# Fitting a nanobody to a Serratia RHS protein

How can a binder cover greasy side chains while also satisfying the hydrogen-bonding groups beside them? This site, on an RHS repeat-associated core domain-containing protein from Serratia, mixes aromatic rings with polar loops and a helix. The structures and outcomes here are all model predictions, untested by experiment.

Target: MGCYLTPDPIGLAGGENPYAYVKNPLAWIDPLGLVPCPFKFSNNFETKLKKHAQDIYETSRKLGVPVAKGDKEGMKNFILSIVNDGSNLANPKFPWNTIESTSAYVKGKAVVLVNNSTNEILTFLHKDRISSFLQEAIK

Starting nanobody, the first lead: EVQLQASGGGLVQAGGSLRLSCAASRSISSFPIMGWYRQAPGKQRELVASINRGGTLNYPDSVKGRFAISRDNAENTVYLQMNSLKPEDTAVYYCNTAEDPTEEFWGQGTQVTVSS

Co-folded model of the target and the binder:
Amino acid sequence: MGCYLTPDPIGLAGGENPYAYVKNPLAWIDPLGLVPCPFKFSNNFETKLKKHAQDIYETSRKLGVPVAKGDKEGMKNFILSIVNDGSNLANPKFPWNTIESTSAYVKGKAVVLVNNSTNEILTFLHKDRISSFLQEAIK
Amino acid sequence: EVQLQASGGGLVQAGGSLRLSCAASRSISSFPIMGWYRQAPGKQRELVASINRGGTLNYPDSVKGRFAISRDNAENTVYLQMNSLKPEDTAVYYCNTAEDPTEEFWGQGTQVTVSS
Repeated sequence: MGCYLTPDPIGLAGGENPYAYVKNPLAWIDPLGLVPCPFKFSNNFETKLKKHAQDIYETSRKLGVPVAKGDKEGMKNFILSIVNDGSNLANPKFPWNTIESTSAYVKGKAVVLVNNSTNEILTFLHKDRISSFLQEAIK
Repeated sequence: EVQLQASGGGLVQAGGSLRLSCAASRSISSFPIMGWYRQAPGKQRELVASINRGGTLNYPDSVKGRFAISRDNAENTVYLQMNSLKPEDTAVYYCNTAEDPTEEFWGQGTQVTVSS
């Protein structure tokens, strides 16, 4: 696809997420007539939706945009609405697991993990049910 | 499942040093992140040090420069070297690891008491 991932410009390597200073990547970047790469769901993400459906219902309801039970497209659209808003990017203070270059997008109690190298949406989590390391990293 | 065994606590005078050890029931080379937390009576548990698989370290300002986390894959052990100890460092120290964003494992605590 004719797109680009946001690089780590100008010496921000060493753990800072390059998305941390780009609030709307689609509005800021067109250096070669390319667009930023879209976020994508993995092939097995349907299993992730089933596993985390209750968290998605609970967090979306608290945000006033409830997702109907069994509405898979609504769940995906809710998740996309979170990651497509760069103001939701939590700048992790340190890597908190094995996944290289992982970012967290946080809105209310919703936490969406993304692989920065591929823009792949990895999973959906409830903020109150995550490990102590991840809680510390996204404070 | 992972079983963690913390040891090395004790009583030490202010300014002294202790080294805590955390032995794991499985190879620590596979752990995404390991760390030490501490809890003093009446206080919330707080991060003291962490190390990830890539070797990135994290310390809160209260211990930075005085504490050092390290790991020894051959001994299957993570260490916390605590130098220049202060009475404020008195707490039960726990080691932990997380295998994914939601599943973590804790060792039993080891008491550290720093007298003035």

Numbering is sequential along each chain and follows no antibody scheme.

## Candidate 1

Q: If only mutations that improve binding are worth making, does I33T + A98K qualify?

A: No, predicted binding falls sharply. In the current lead, binder I33 (CDR1) touches target W96 and F133, and binder A98 (CDR3) also meets F133. The candidate has no reliable pose. A long, charged lysine may fit poorly beside that ring, though neither mutation is isolated.

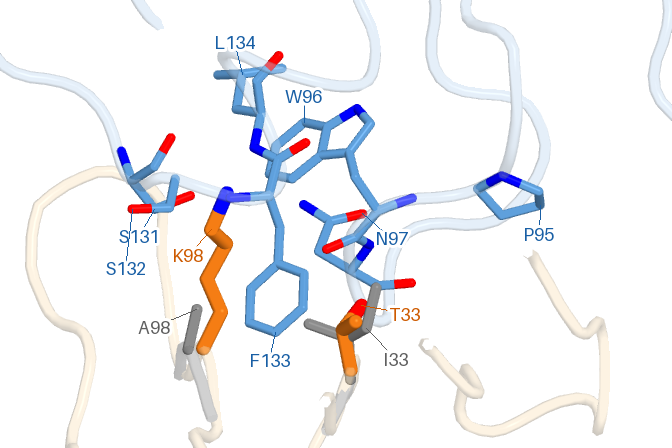
I33T + A98K laid onto the earlier pose near target W96 and F133, with old side chains gray, new ones orange and target residues blue. The close-ups each come from a single predicted structure, whose polar contacts are dashed; some don't hold up in repeat predictions, and the text doesn't count them.

## Candidate 2

Q: Is N96Q + P101Y, both in CDR3, an upgrade or a downgrade?

A: Neither; it is a predicted sideways move. Like proline, binder Y101 touches target W96, L113 and L125 and hydrogen-bonds to S131, and it also reaches T123 and L134. However, binder positions 37, 96 and 98 stop packing against target F133, so gains and losses may cancel.

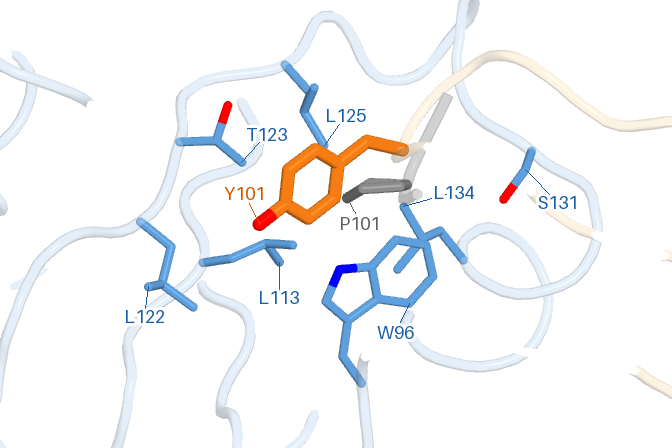
P101Y among target W96, L113, T123, L125 and L134.

## Candidate 3

Q: Should N52T + E104I bind worse than the current lead?

A: Yes, far worse in the model, with no trustworthy pose. Binder N52 (CDR2) only grazes target P95, but E104 (CDR3) hydrogen-bonds to both the side chain and backbone of target S132. Isoleucine's side chain can do neither, making it the likelier cause.

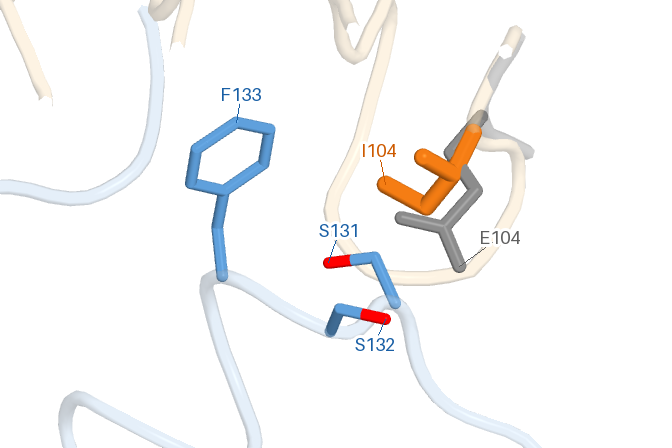
E104I laid onto the earlier pose beside target S131, S132 and F133.

## Candidate 4

Q: Does I33N + D100S hold the target as well as before?

A: Yes, it is predicted to hold better, and it becomes the current lead. Binder N33 keeps isoleucine's contact with target F133 but gives up W96. In CDR3, S100 skims target S131 as aspartate did. The contacts do not explain the gain.

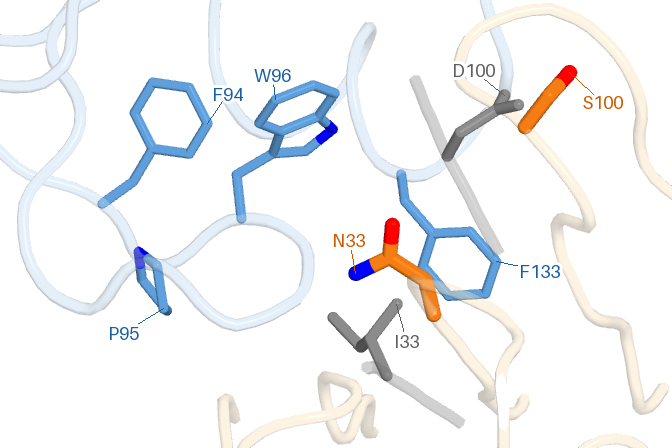
I33N + D100S, with target P95, W96 and F133.

## Candidate 5

Q: Does P32D + N58W qualify as an improvement?

A: It does; predicted binding rises, and both mutations are carried forward. In CDR1, proline simply rests against target N97. Aspartate hydrogen-bonds to target W96 and N97 and adds a backbone bond to N97, helped perhaps by an amide hydrogen that proline lacks. Binder position 58 (CDR2) goes from no stable contact to brushing target P95. D32 looks like the main contributor, but is not tested alone.

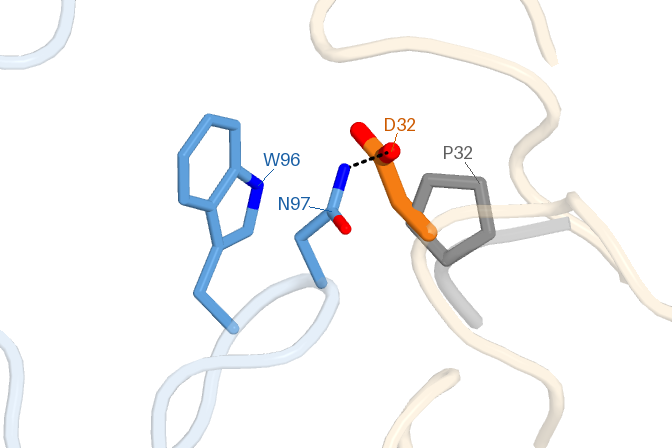
P32D beside target W96 and N97.

## Candidate 6

Q: Is N33Y + N52I an upgrade or a downgrade?

A: A predicted downgrade. Binder Y33 still meets target F133. In the current lead, binder N52 hydrogen-bonds to the backbone of target N97 and I99, whereas isoleucine only packs against P95, W96 and F133. Binder Y37 and W106 also leave target S132. Extra nonpolar contact seems a poor trade for those bonds.

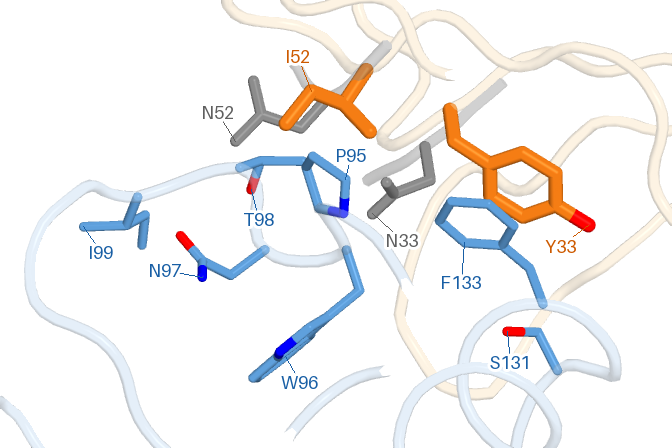
N33Y + N52I near target P95, W96, N97, I99 and F133.

## Candidate 7

Q: Should S50G + P101H bind worse than the current lead?

A: Yes, much worse by prediction. Glycine removes the CDR2 serine's contact with target F133. Binder H101 keeps proline's contacts with target W96, L125 and S131 and adds L113. Lost F133 packing, or greater flexibility in both loops, could be responsible.

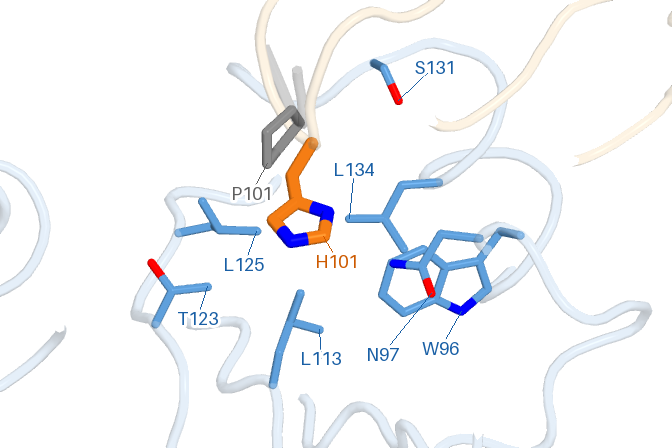
P101H among target W96, L113, L125 and S131.

## Candidate 8

Q: Does R53L + G54S hold the target as well as before?

A: No, its modelled hold is weaker. Both CDR2 positions lose their backbone hydrogen bonds to target N97, leaving L53 against target T98 and S54 just grazing it. Binder D32 also loses its bonds to N97, which suggests that these contacts depend on one another.

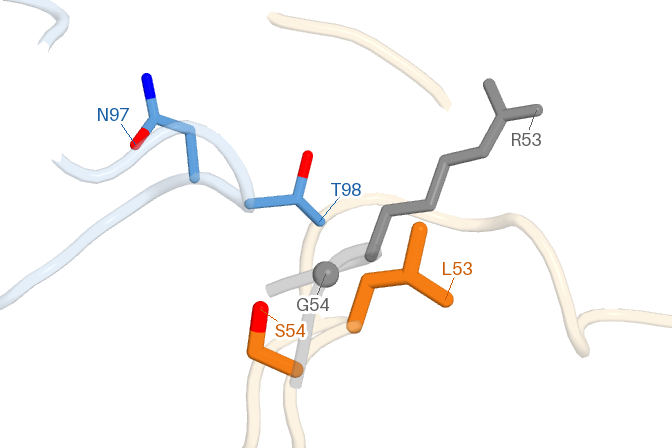
R53L + G54S beside target N97 and T98.

## Candidate 9

Q: Does G54S + A98R qualify as an improvement?

A: No, predicted binding drops steeply and the pose is uncertain. In the current lead, binder G54 bonds to target N97 and A98 lies lightly against target S131. G54S still allowed a pose in candidate 8, so suspicion falls on arginine. Like the earlier lysine, it may be too large or too charged for position 98.

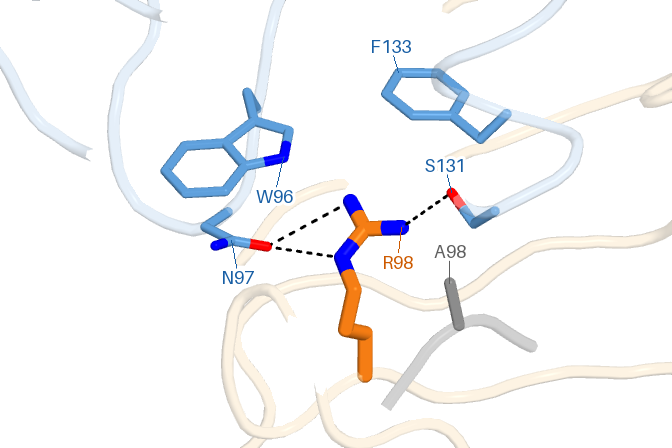
A98R near target W96, N97, S131 and F133.

## Candidate 10

Q: Is N52S + E103R an upgrade or a downgrade?

A: A predicted upgrade, and the new current lead. Binder S52 keeps the hydrogen bond to target N97's backbone but sheds asparagine's packing and its bond to target I99. Position 103 (CDR3) makes no lasting contact with either charge. Fewer contacts do not account for a better result, so the cause remains open.

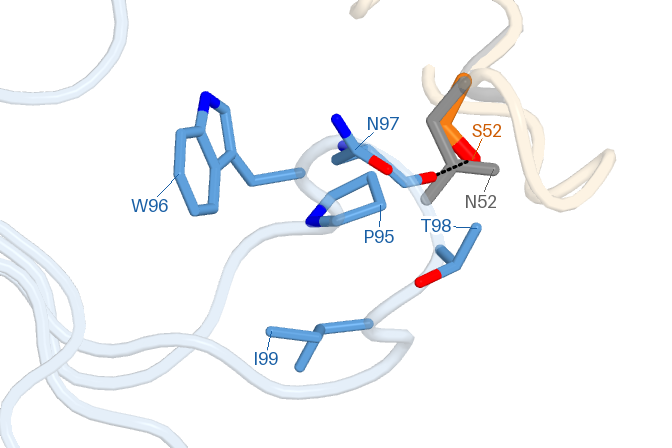
N52S beside target P95, W96, N97 and I99.

## Candidate 11

Q: Should R53K + G54D bind worse than the current lead?

A: Yes, it is expected to bind worse. The pose shifts, both positions lose their backbone bonds to target N97, and binder D32 loses its bonds to target W96 and N97. K53 still touches target T98, while D54 only skims P95. Keeping a positive charge at binder position 53 appears insufficient in this pairing.

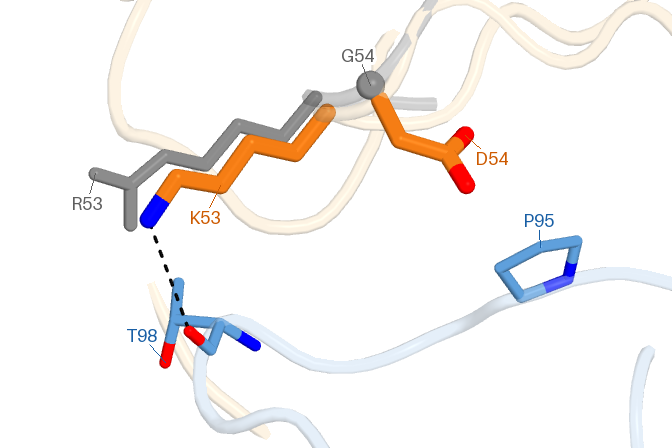
R53K + G54D near target P95 and T98, with the old binder laid onto the new pose.

## Candidate 12

Q: Does T56K + P101A hold the target as well as before?

A: No, its predicted hold is far weaker. In CDR2, K56 keeps threonine's contact with target P95 and gains a salt bridge to target E100. But binder A101 keeps only the backbone bond to target S131, apparently too short to reach W96 and L125. Binder D32's hydrogen bonds also vanish. The salt bridge seems unable to repay these losses.

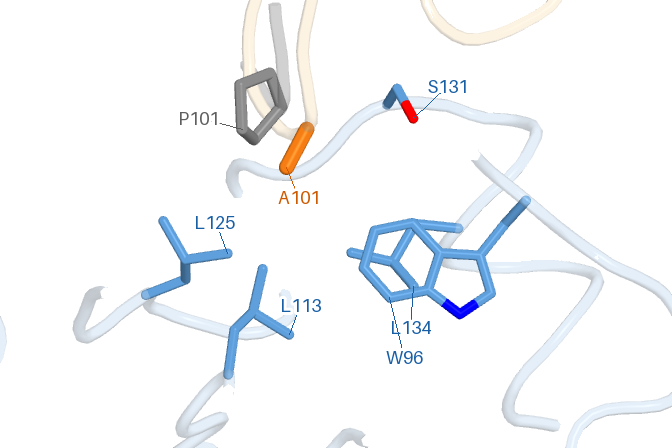
P101A near target W96, L125 and S131.

## Candidate 13

Q: Does G54R + S100N qualify as an improvement?

A: No, predicted binding is about flat, so the current lead stays. Binder R54 preserves the backbone bond to target N97, so that bond does not require glycine. It adds a hydrogen bond to target T98 and a salt bridge to target E100, while binder N100, like serine, only brushes target S131. The cost of pulling charges from water may offset the new bonds.

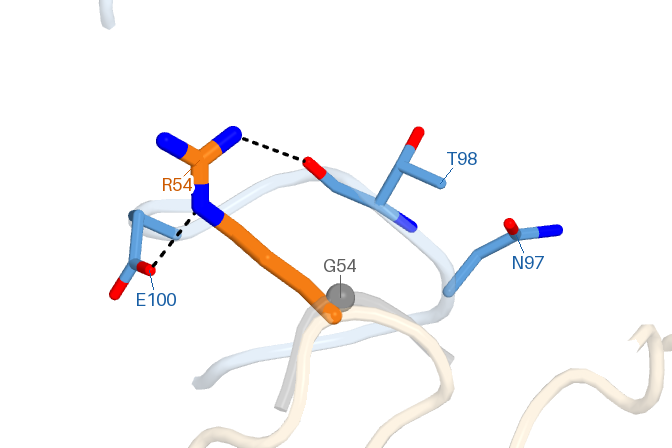
G54R beside target N97, T98 and E100.

## Candidate 14

Q: Is N33S + S100Y an upgrade or a downgrade?

A: A large predicted downgrade. The shorter binder S33 hardly reaches target F133, and Y100 loses serine's faint contact with target S131. Binder D32's bonds to target W96 and N97 disappear too, so either mutation may be unsettling CDR1.

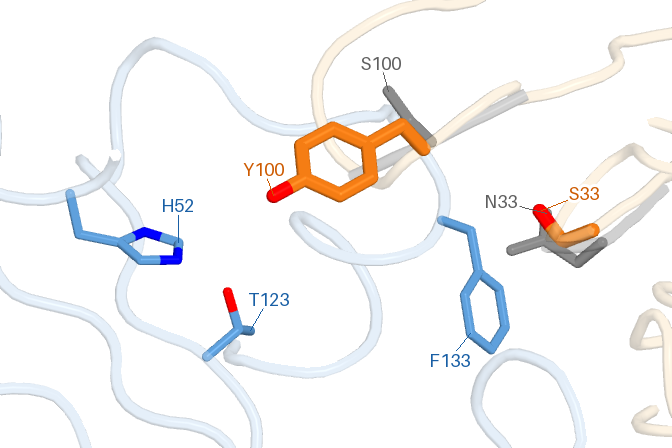
N33S + S100Y, with target H52, T123 and F133.

## Candidate 15

Q: Should S50R + S100N bind worse than the current lead?

A: Yes, the model has it binding worse. Binder R50 still touches target F133 and adds a hydrogen bond to target P95's backbone, while N100 again skims target S131. S100N was part of a neutral pair in candidate 13, hinting that a bulky charge beside F133 is the problem.

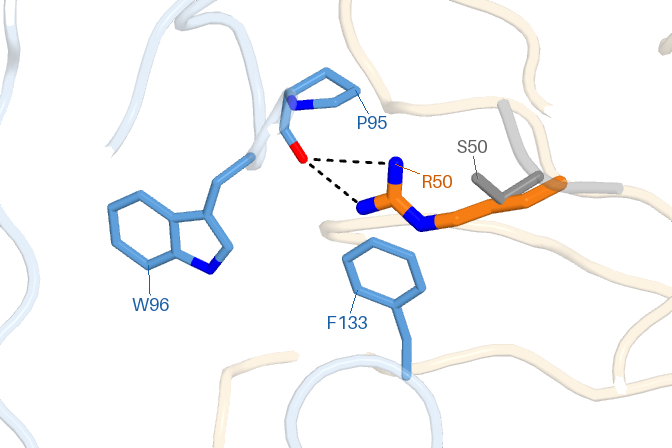
S50R near target P95, W96 and F133.

## Candidate 16

Q: Does R53Q + P101L hold the target as well as before?

A: No, it is predicted to hold far less well. Binder L101 keeps proline's contacts and adds target L113, but Q53 loses arginine's contacts with target N97 and T98. Binder S52's bond and D32's backbone bond to N97 also go. Losing the grip on this target loop is a plausible cause.

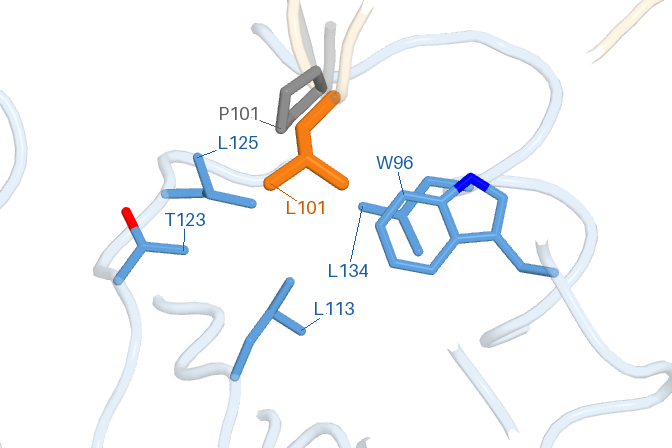
P101L among target W96, L113 and L125.

## What this target wants

The best design is candidate 10, carrying P32D + I33N + N52S + N58W + D100S + E103R. It is predicted to bind far better than the start, with a confidently modelled interface.

Final sequence: EVQLQASGGGLVQAGGSLRLSCAASRSISSFDNMGWYRQAPGKQRELVASISRGGTLWYPDSVKGRFAISRDNAENTVYLQMNSLKPEDTAVYYCNTAESPTREFWGQGTQVTVSS

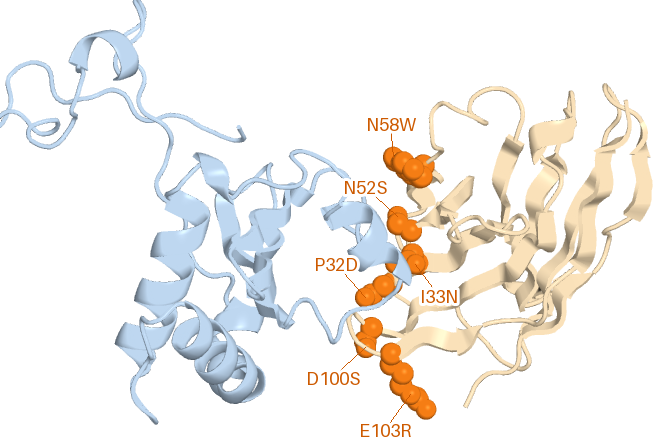
The final complex, with the target pale blue, the binder pale orange and changed side chains as orange spheres.

The predictions favor a hydrogen-bond network around target N97, built from binder D32, a small polar S52, and the backbones of R53 and G54. Every pair that replaces R53 weakens this network. They also favor surrounding target F133 with uncharged side chains, here binder N33, Y37, L47 and S50, and keeping binder E104 to hydrogen-bond with target S132 while W106 packs alongside.

Binder position 101 appears to need enough nonpolar surface to reach target W96 and L125, plus its backbone bond to target S131. Proline supplies both, and no pair with a larger residue there improves on it.

The predictions argue against long, positive side chains at binder positions 50 and 98, isoleucine at 52 or 104, and sacrificing existing contacts for a salt bridge to target E100. Because all mutations come in pairs, these single-position preferences remain inferences.